Client: The target is an RBR-type E3 ubiquitin transferase from Dendrobium, possibly just one domain of it: MSNLRTVDLHCGICVQDKPISDFIFINGCSHRYCSKCIGTYVSMKIRNNMAKIACPQPGCKDGSLEPELCKPVLARELFDRWSNALIKDKLYCPYKDCSALLITDIWKDKEGCPYCNRFFCFKCKSPWHPELTCEDFKKLGKNEIDMEDLMLMELAKRQGWKRCPFCRFYVEKVSGCLSLKCRCGHVFCYNCGTTMTEDHYCAACGH

The starting nanobody is: EVQLVESGGGLVQAGGSLRLSCVASGITLSIIATAWYRQPPGNERDWVATIGRRGTRYADSVKGRFTVSRDNAKNTLYLQMNSLEPEDTATYYCWDWGESIWGQGTLVTVSS

Backbone model:
């Protein structure tokens, strides 16, 4: 005779009542959800490269999910990706105030951290460095690059400032003219950076 | 960028009605479930209503007065609030289970 004493519990995600045997109980807290909802929730977090997966309950700080608990409800490849990220080839967000453990086995140069939402370079595991090669970023980082330099680079991009190819100072475009003259005396094209005379024509861009 | 933006809050007399909206960008609301929560002044956030793939559920305090719905074409969640009471005064938040994110909130004030 089947166990008719099994009570139904309410799943707060799918808003359905199901037998208690269909539920996963979250470790570290008192929350629980049906196996299907946990499977969907965890699968989405893994595909978003999150290795530390918190309880789905909004505001819960104590509950977490782990691979063995979710094994019956995960695709085999997702289970393996998650398990490996927790045990073997750990990847951490390169921003010191985040340092979140990530899942990634994708060969992309630019990655977004799903915890702090900042971009980083996957090739060199450093903060994102637009317009710099990994090699050049490393050289700057050893001597001078810090958050203030990155903030200045971001401000320059927003303001349309261009960096002098000779002395590396930022030069503001104050008119419609494409030739920029740096304080160091070097004249260059706003569009491509090619050295120019004080002529308003860039032969490389054809303007 | 993934975000939720609530709107439609304001000041209303007891017995009145308001309709709140939660517009999603960067995600599709119909993937898992979306919910409304509210935070009364000086209190913690309380669950109000959930719309999942196959149904809706309401807190006892709002059952029969509030209706949650979803417009998939507009990627928008709604909360129709009728017969408002002073106890319904709160900042109302949208929550998405898929992305585990909150909206910014919209304030509802119900005067007696």

Consultant: All structures and binding changes here come from a computer model judging predicted interfaces, not from measurement.

Client: Numbering sequentially along each chain, what does W to S at position 97 of the binder do?

Consultant: That mutant scores clearly below the starting design, which remains the baseline. W97, in CDR3, lies against the target's I13, P56 and P58, whereas with serine the model cannot place the binder reliably. Serine is probably too small to cover that nonpolar patch.

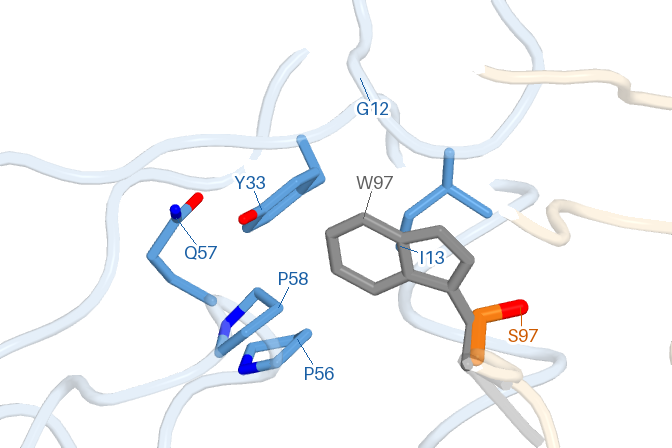
W to S at position 97, overlaid on the baseline pose near target I13, P56 and P58, with the old side chain gray, the new one orange and target residues blue. The close-ups each come from a single predicted structure, whose polar contacts are dashed; a bond that most other predictions lack is treated as absent in the text.

Client: What about R to K at position 54 with G to S at position 55?

Consultant: The pair is computed to be unfavorable. In CDR2, R54 only grazes the target's Q16, and G55 makes no lasting contact. The mutant has no dependable pose, and those sparse contacts explain neither the loss nor which replacement causes it.

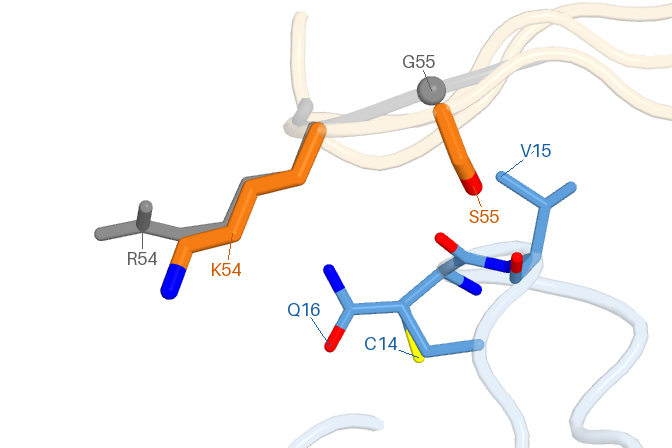
R to K at position 54 and G to S at position 55, overlaid on the baseline pose beside target C14, V15 and Q16.

Client: And T to V at position 56?

Consultant: It is predicted to be tolerated, with no real gain, so the baseline stands. This CDR2 threonine has no consistent contact, and the similarly sized valine merely brushes the target's V15.

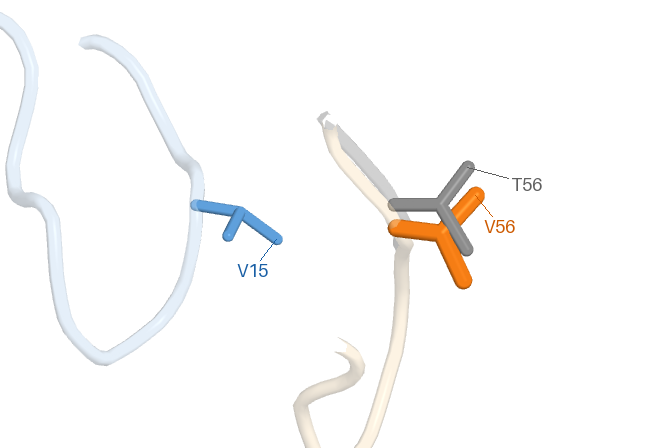
T to V at position 56, with target V15.

Client: How does W to Y at position 97 fare?

Consultant: It scores far above the baseline and takes its place. Tyrosine keeps tryptophan's contacts with the target's I13, P56 and P58. Meanwhile the binder's I32 leaves target M44 and settles against I13 and Y41. The smaller ring may cover the same patch while letting CDR1 seat better.

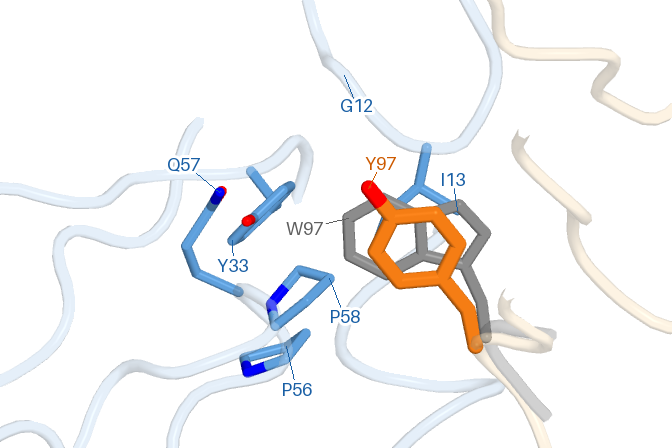
W to Y at position 97, with target I13, P56 and P58.

Client: What happens with S to W at position 100?

Consultant: That is predicted to be severely damaging. S100, in CDR3, hydrogen-bonds to the target's K45, and with tryptophan no convincing pose emerges. The large ring cannot mimic serine's hydroxyl and may crowd the site.

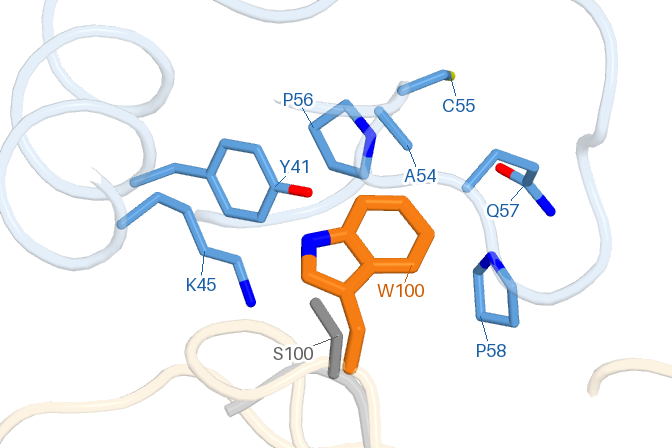
S to W at position 100, overlaid on the baseline pose near target Y41, K45 and P56.

Client: And Y to K at position 97?

Consultant: This mutant is predicted to bind much more weakly. Y97 rests on the target's I13, P56 and P58, while lysine leaves the binder's placement uncertain. Together with the serine result, this suggests that the patch wants an aromatic face, which a flexible, charged chain cannot supply.

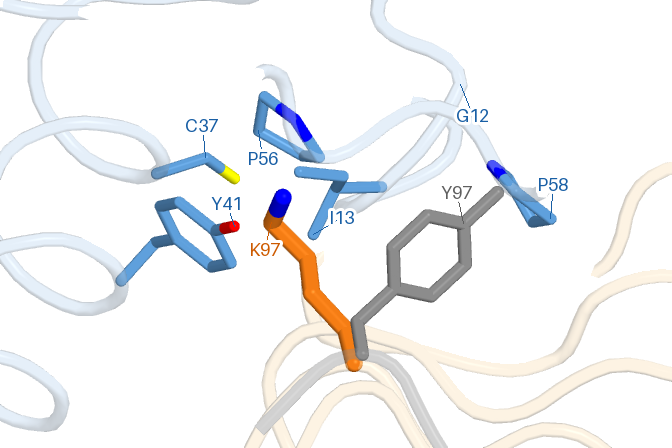
Y to K at position 97, overlaid on the baseline pose near target I13, P56 and P58.

Client: What does I to L at position 32 do?

Consultant: It is predicted to be advantageous, and joins Y97 in the baseline. In CDR1, I32 contacts the target's I13 and Y41. Leucine keeps both and adds T40 and M44, presumably because branching farther from the backbone fits this helix face better. The gain comes even though the binder's R54 now sits near the target's similarly charged K36.

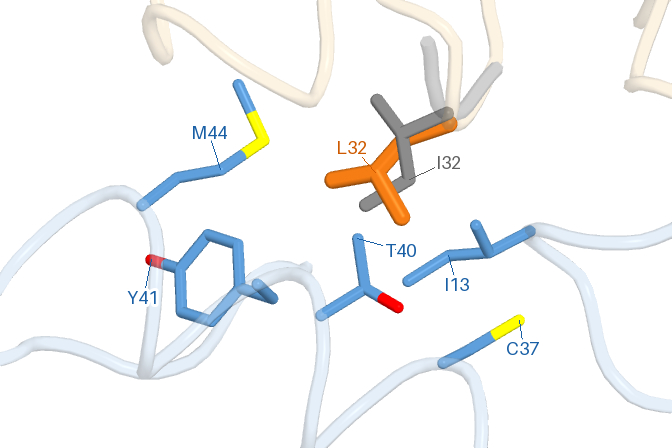
I to L at position 32, with target I13, T40, Y41 and M44.

Client: How about R to S at position 53?

Consultant: It scores about level with the baseline and is not kept. Serine removes a positive CDR2 charge near the target's K36 but makes no stable contact itself, while the binder's R54 comes to lie against target Q16. Any repulsion from R53 seems to cost little.

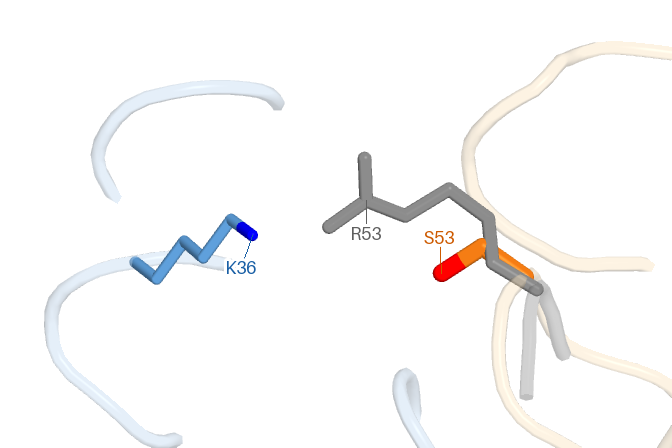
R to S at position 53, with target K36.

Client: And L to V at position 32?

Consultant: This is predicted to destabilize the complex greatly. Leucine sits snugly against the target's I13, T40, Y41 and M44. Valine, one carbon shorter, loses Y41 and only skims the others. Being hydrophobic is apparently not enough without the reach.

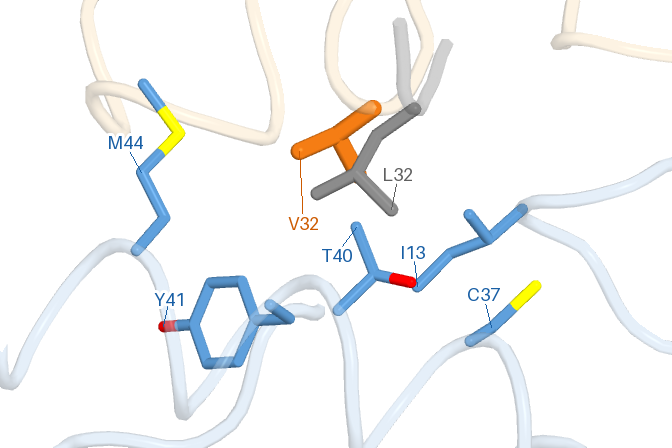
L to V at position 32, with target I13, T40, Y41 and M44.

Client: What about L to P at position 32 with S to P at position 100?

Consultant: Together they score far below the baseline. They remove both the leucine that fits against the target's helix and the serine that bonds to its K45, and the model finds no trustworthy pose. Proline could also distort either loop, but the blame cannot be divided.

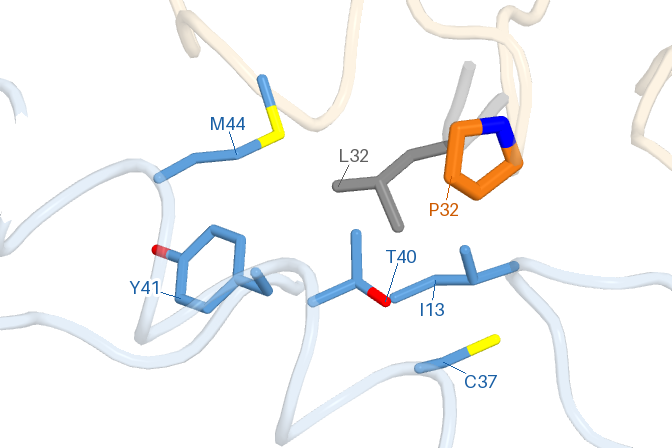
L to P at position 32, overlaid on the baseline pose near target I13, T40, Y41 and M44.

Client: What comes of A to G at position 33 with R to G at position 54?

Consultant: The pair is computed to be favorable, and both enter the baseline. In CDR1, G33 touches the target's I13 more lightly than alanine does. Position 54 sheds its charge near target K36, and both G54 and R53 form backbone-to-backbone hydrogen bonds with target C14. The binder's L32 gains target C37, while its R57 loses target V15. Smaller residues may let the backbones approach, though neither replacement can be credited alone.

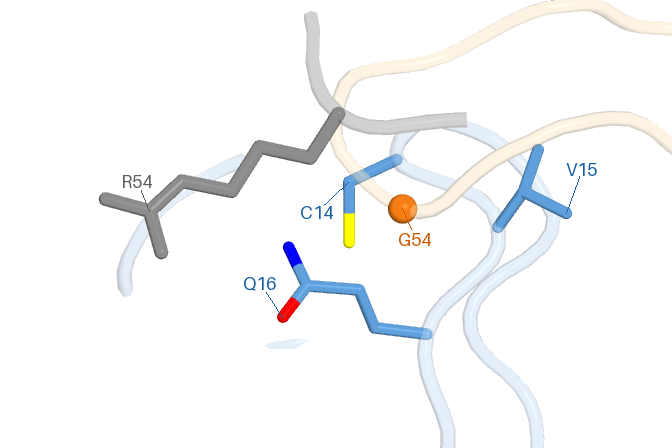
R to G at position 54, with target C14, V15 and Q16.

Client: On that baseline, what does R to S at position 53 do?

Consultant: Again it is predicted to be neutral, so R53 stays. Serine keeps the backbone bond to the target's C14, removes the charge near K36 and adds a hydrogen bond to Q16. The backbone seems to matter more here than the side chain.

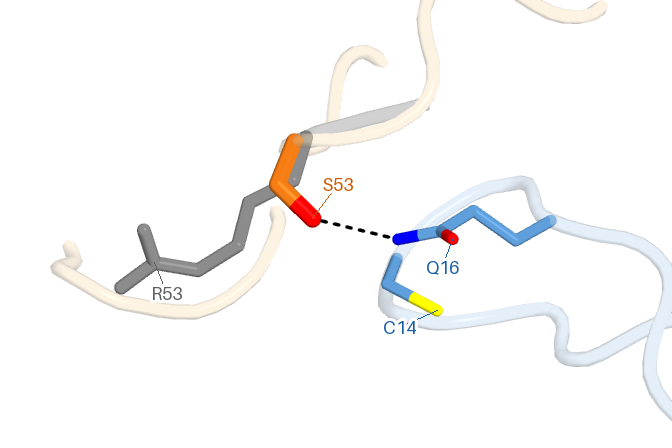
R to S at position 53, with target C14 and Q16.

Client: And S to G at position 30?

Consultant: The replacement is predicted to be tolerated, without benefit, and is not carried forward. Neither residue at this CDR1 position engages the target consistently.

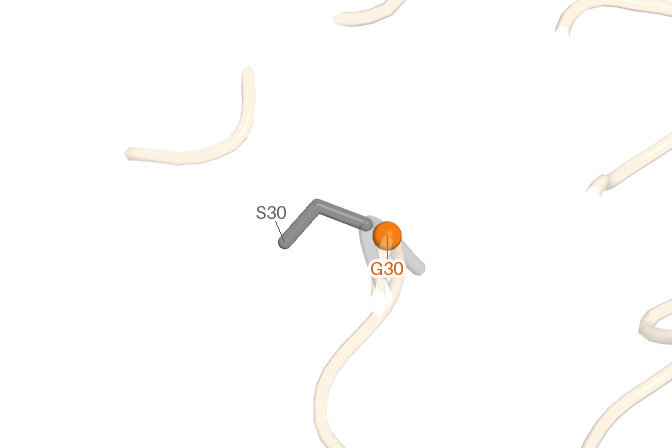
S to G at position 30, with no target residue close enough to be drawn.

Client: How do W to L at position 95 and G to Q at position 98 fare together?

Consultant: The mutant is predicted to bind more weakly. In CDR3, L95 still meets the target's P58, as W95 does. Q98 keeps glycine's backbone bond to target K45, lies against Y41 and M44, and hydrogen-bonds to the Y41 backbone. However, the binder's Y97 loses target P56. The new contacts may not repay that loss or the missing tryptophan ring, but the two effects cannot be separated.

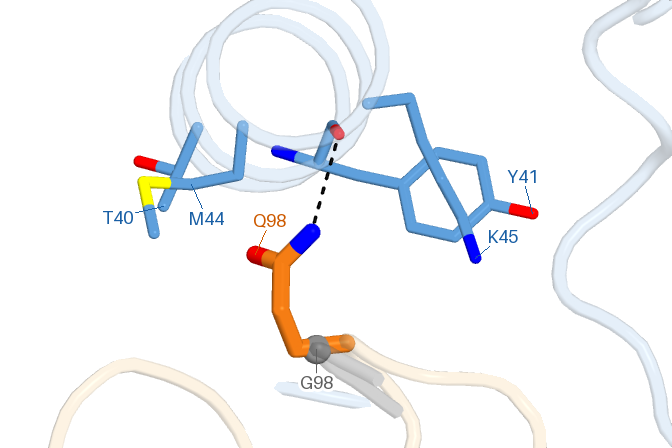
G to Q at position 98, with target Y41, M44 and K45.

Client: What about S to I at position 100?

Consultant: It is computed to be unfavorable. Isoleucine trades serine's hydrogen bond to the target's K45 for nonpolar contact with Y41 and P56. As with tryptophan, the result suggests that a small polar side chain serves better here than hydrophobic bulk.

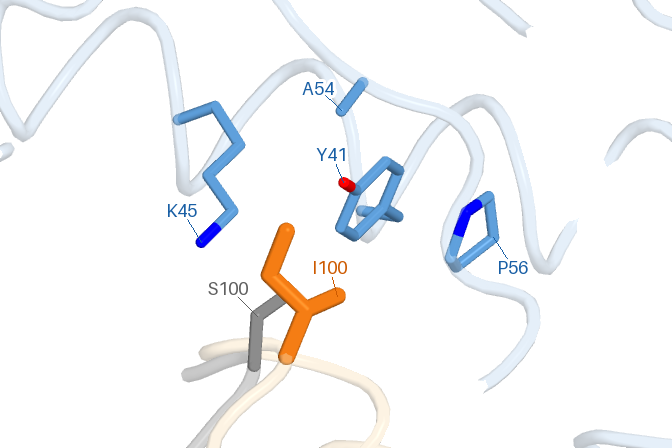
S to I at position 100, with target Y41, K45 and P56.

Client: And G to Y at position 33 with G to Y at position 54?

Consultant: That combination is predicted to be highly damaging. G33 sits just within reach of the target's I13, and G54 bonds to the backbone of its C14. With two tyrosines, no reliable pose is found. Either ring, or both, might block that close approach.

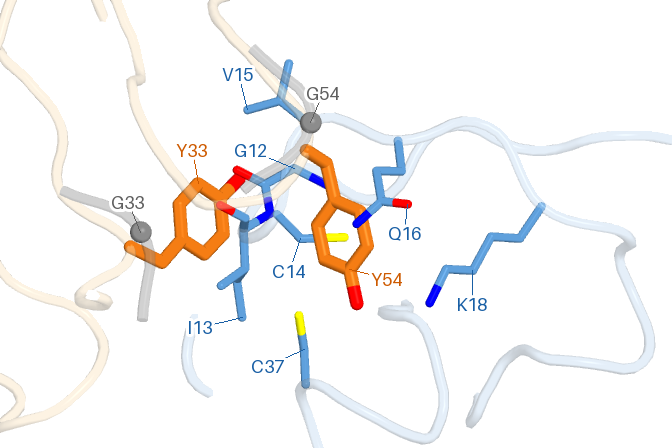
G to Y at positions 33 and 54, overlaid on the baseline pose near target I13, C14, V15 and Q16.

Client: Which design is best overall?

Consultant: The one carrying L32, G33, G54 and Y97 scores far above the start, and its interface is predicted with confidence: EVQLVESGGGLVQAGGSLRLSCVASGITLSILGTAWYRQPPGNERDWVATIGRGGTRYADSVKGRFTVSRDNAKNTLYLQMNSLEPEDTATYYCWDYGESIWGQGTLVTVSS

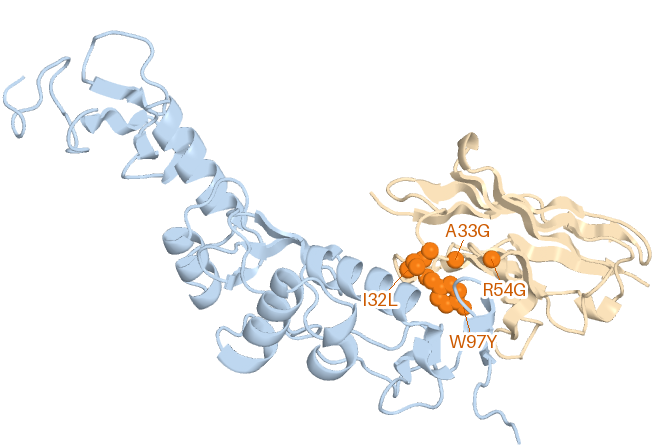
The whole final complex, with the target pale blue, the binder pale orange and side chains that differ from the start as orange spheres.

Client: What does this target want from a binder?

Consultant: The predictions favor two well-fitted hydrophobic residues. One is an aromatic at binder position 97, preferably tyrosine, over the target's I13, P56 and P58. The other is leucine at position 32, against target I13, C37, T40 and Y41. Around them, the binder's Y37, W95 and W102 surround target P58, while its I31, T50 and R57 meet target M44, V15 and H10 respectively.

On the polar side, they favor a small hydrogen-bonding residue at position 100, where serine engages target K45 alongside the backbones of the binder's G98 and E99. They also favor the glycine pair at 33 and 54, with CDR2 bonding to the backbone of target C14. Positions 30, 53 and 56 accept the modest range tried.

The things to avoid are a small or charged residue at 97, a shorter one at 32, hydrophobic bulk at 100, prolines at 32 and 100 together, and large rings at 33 and 54 together.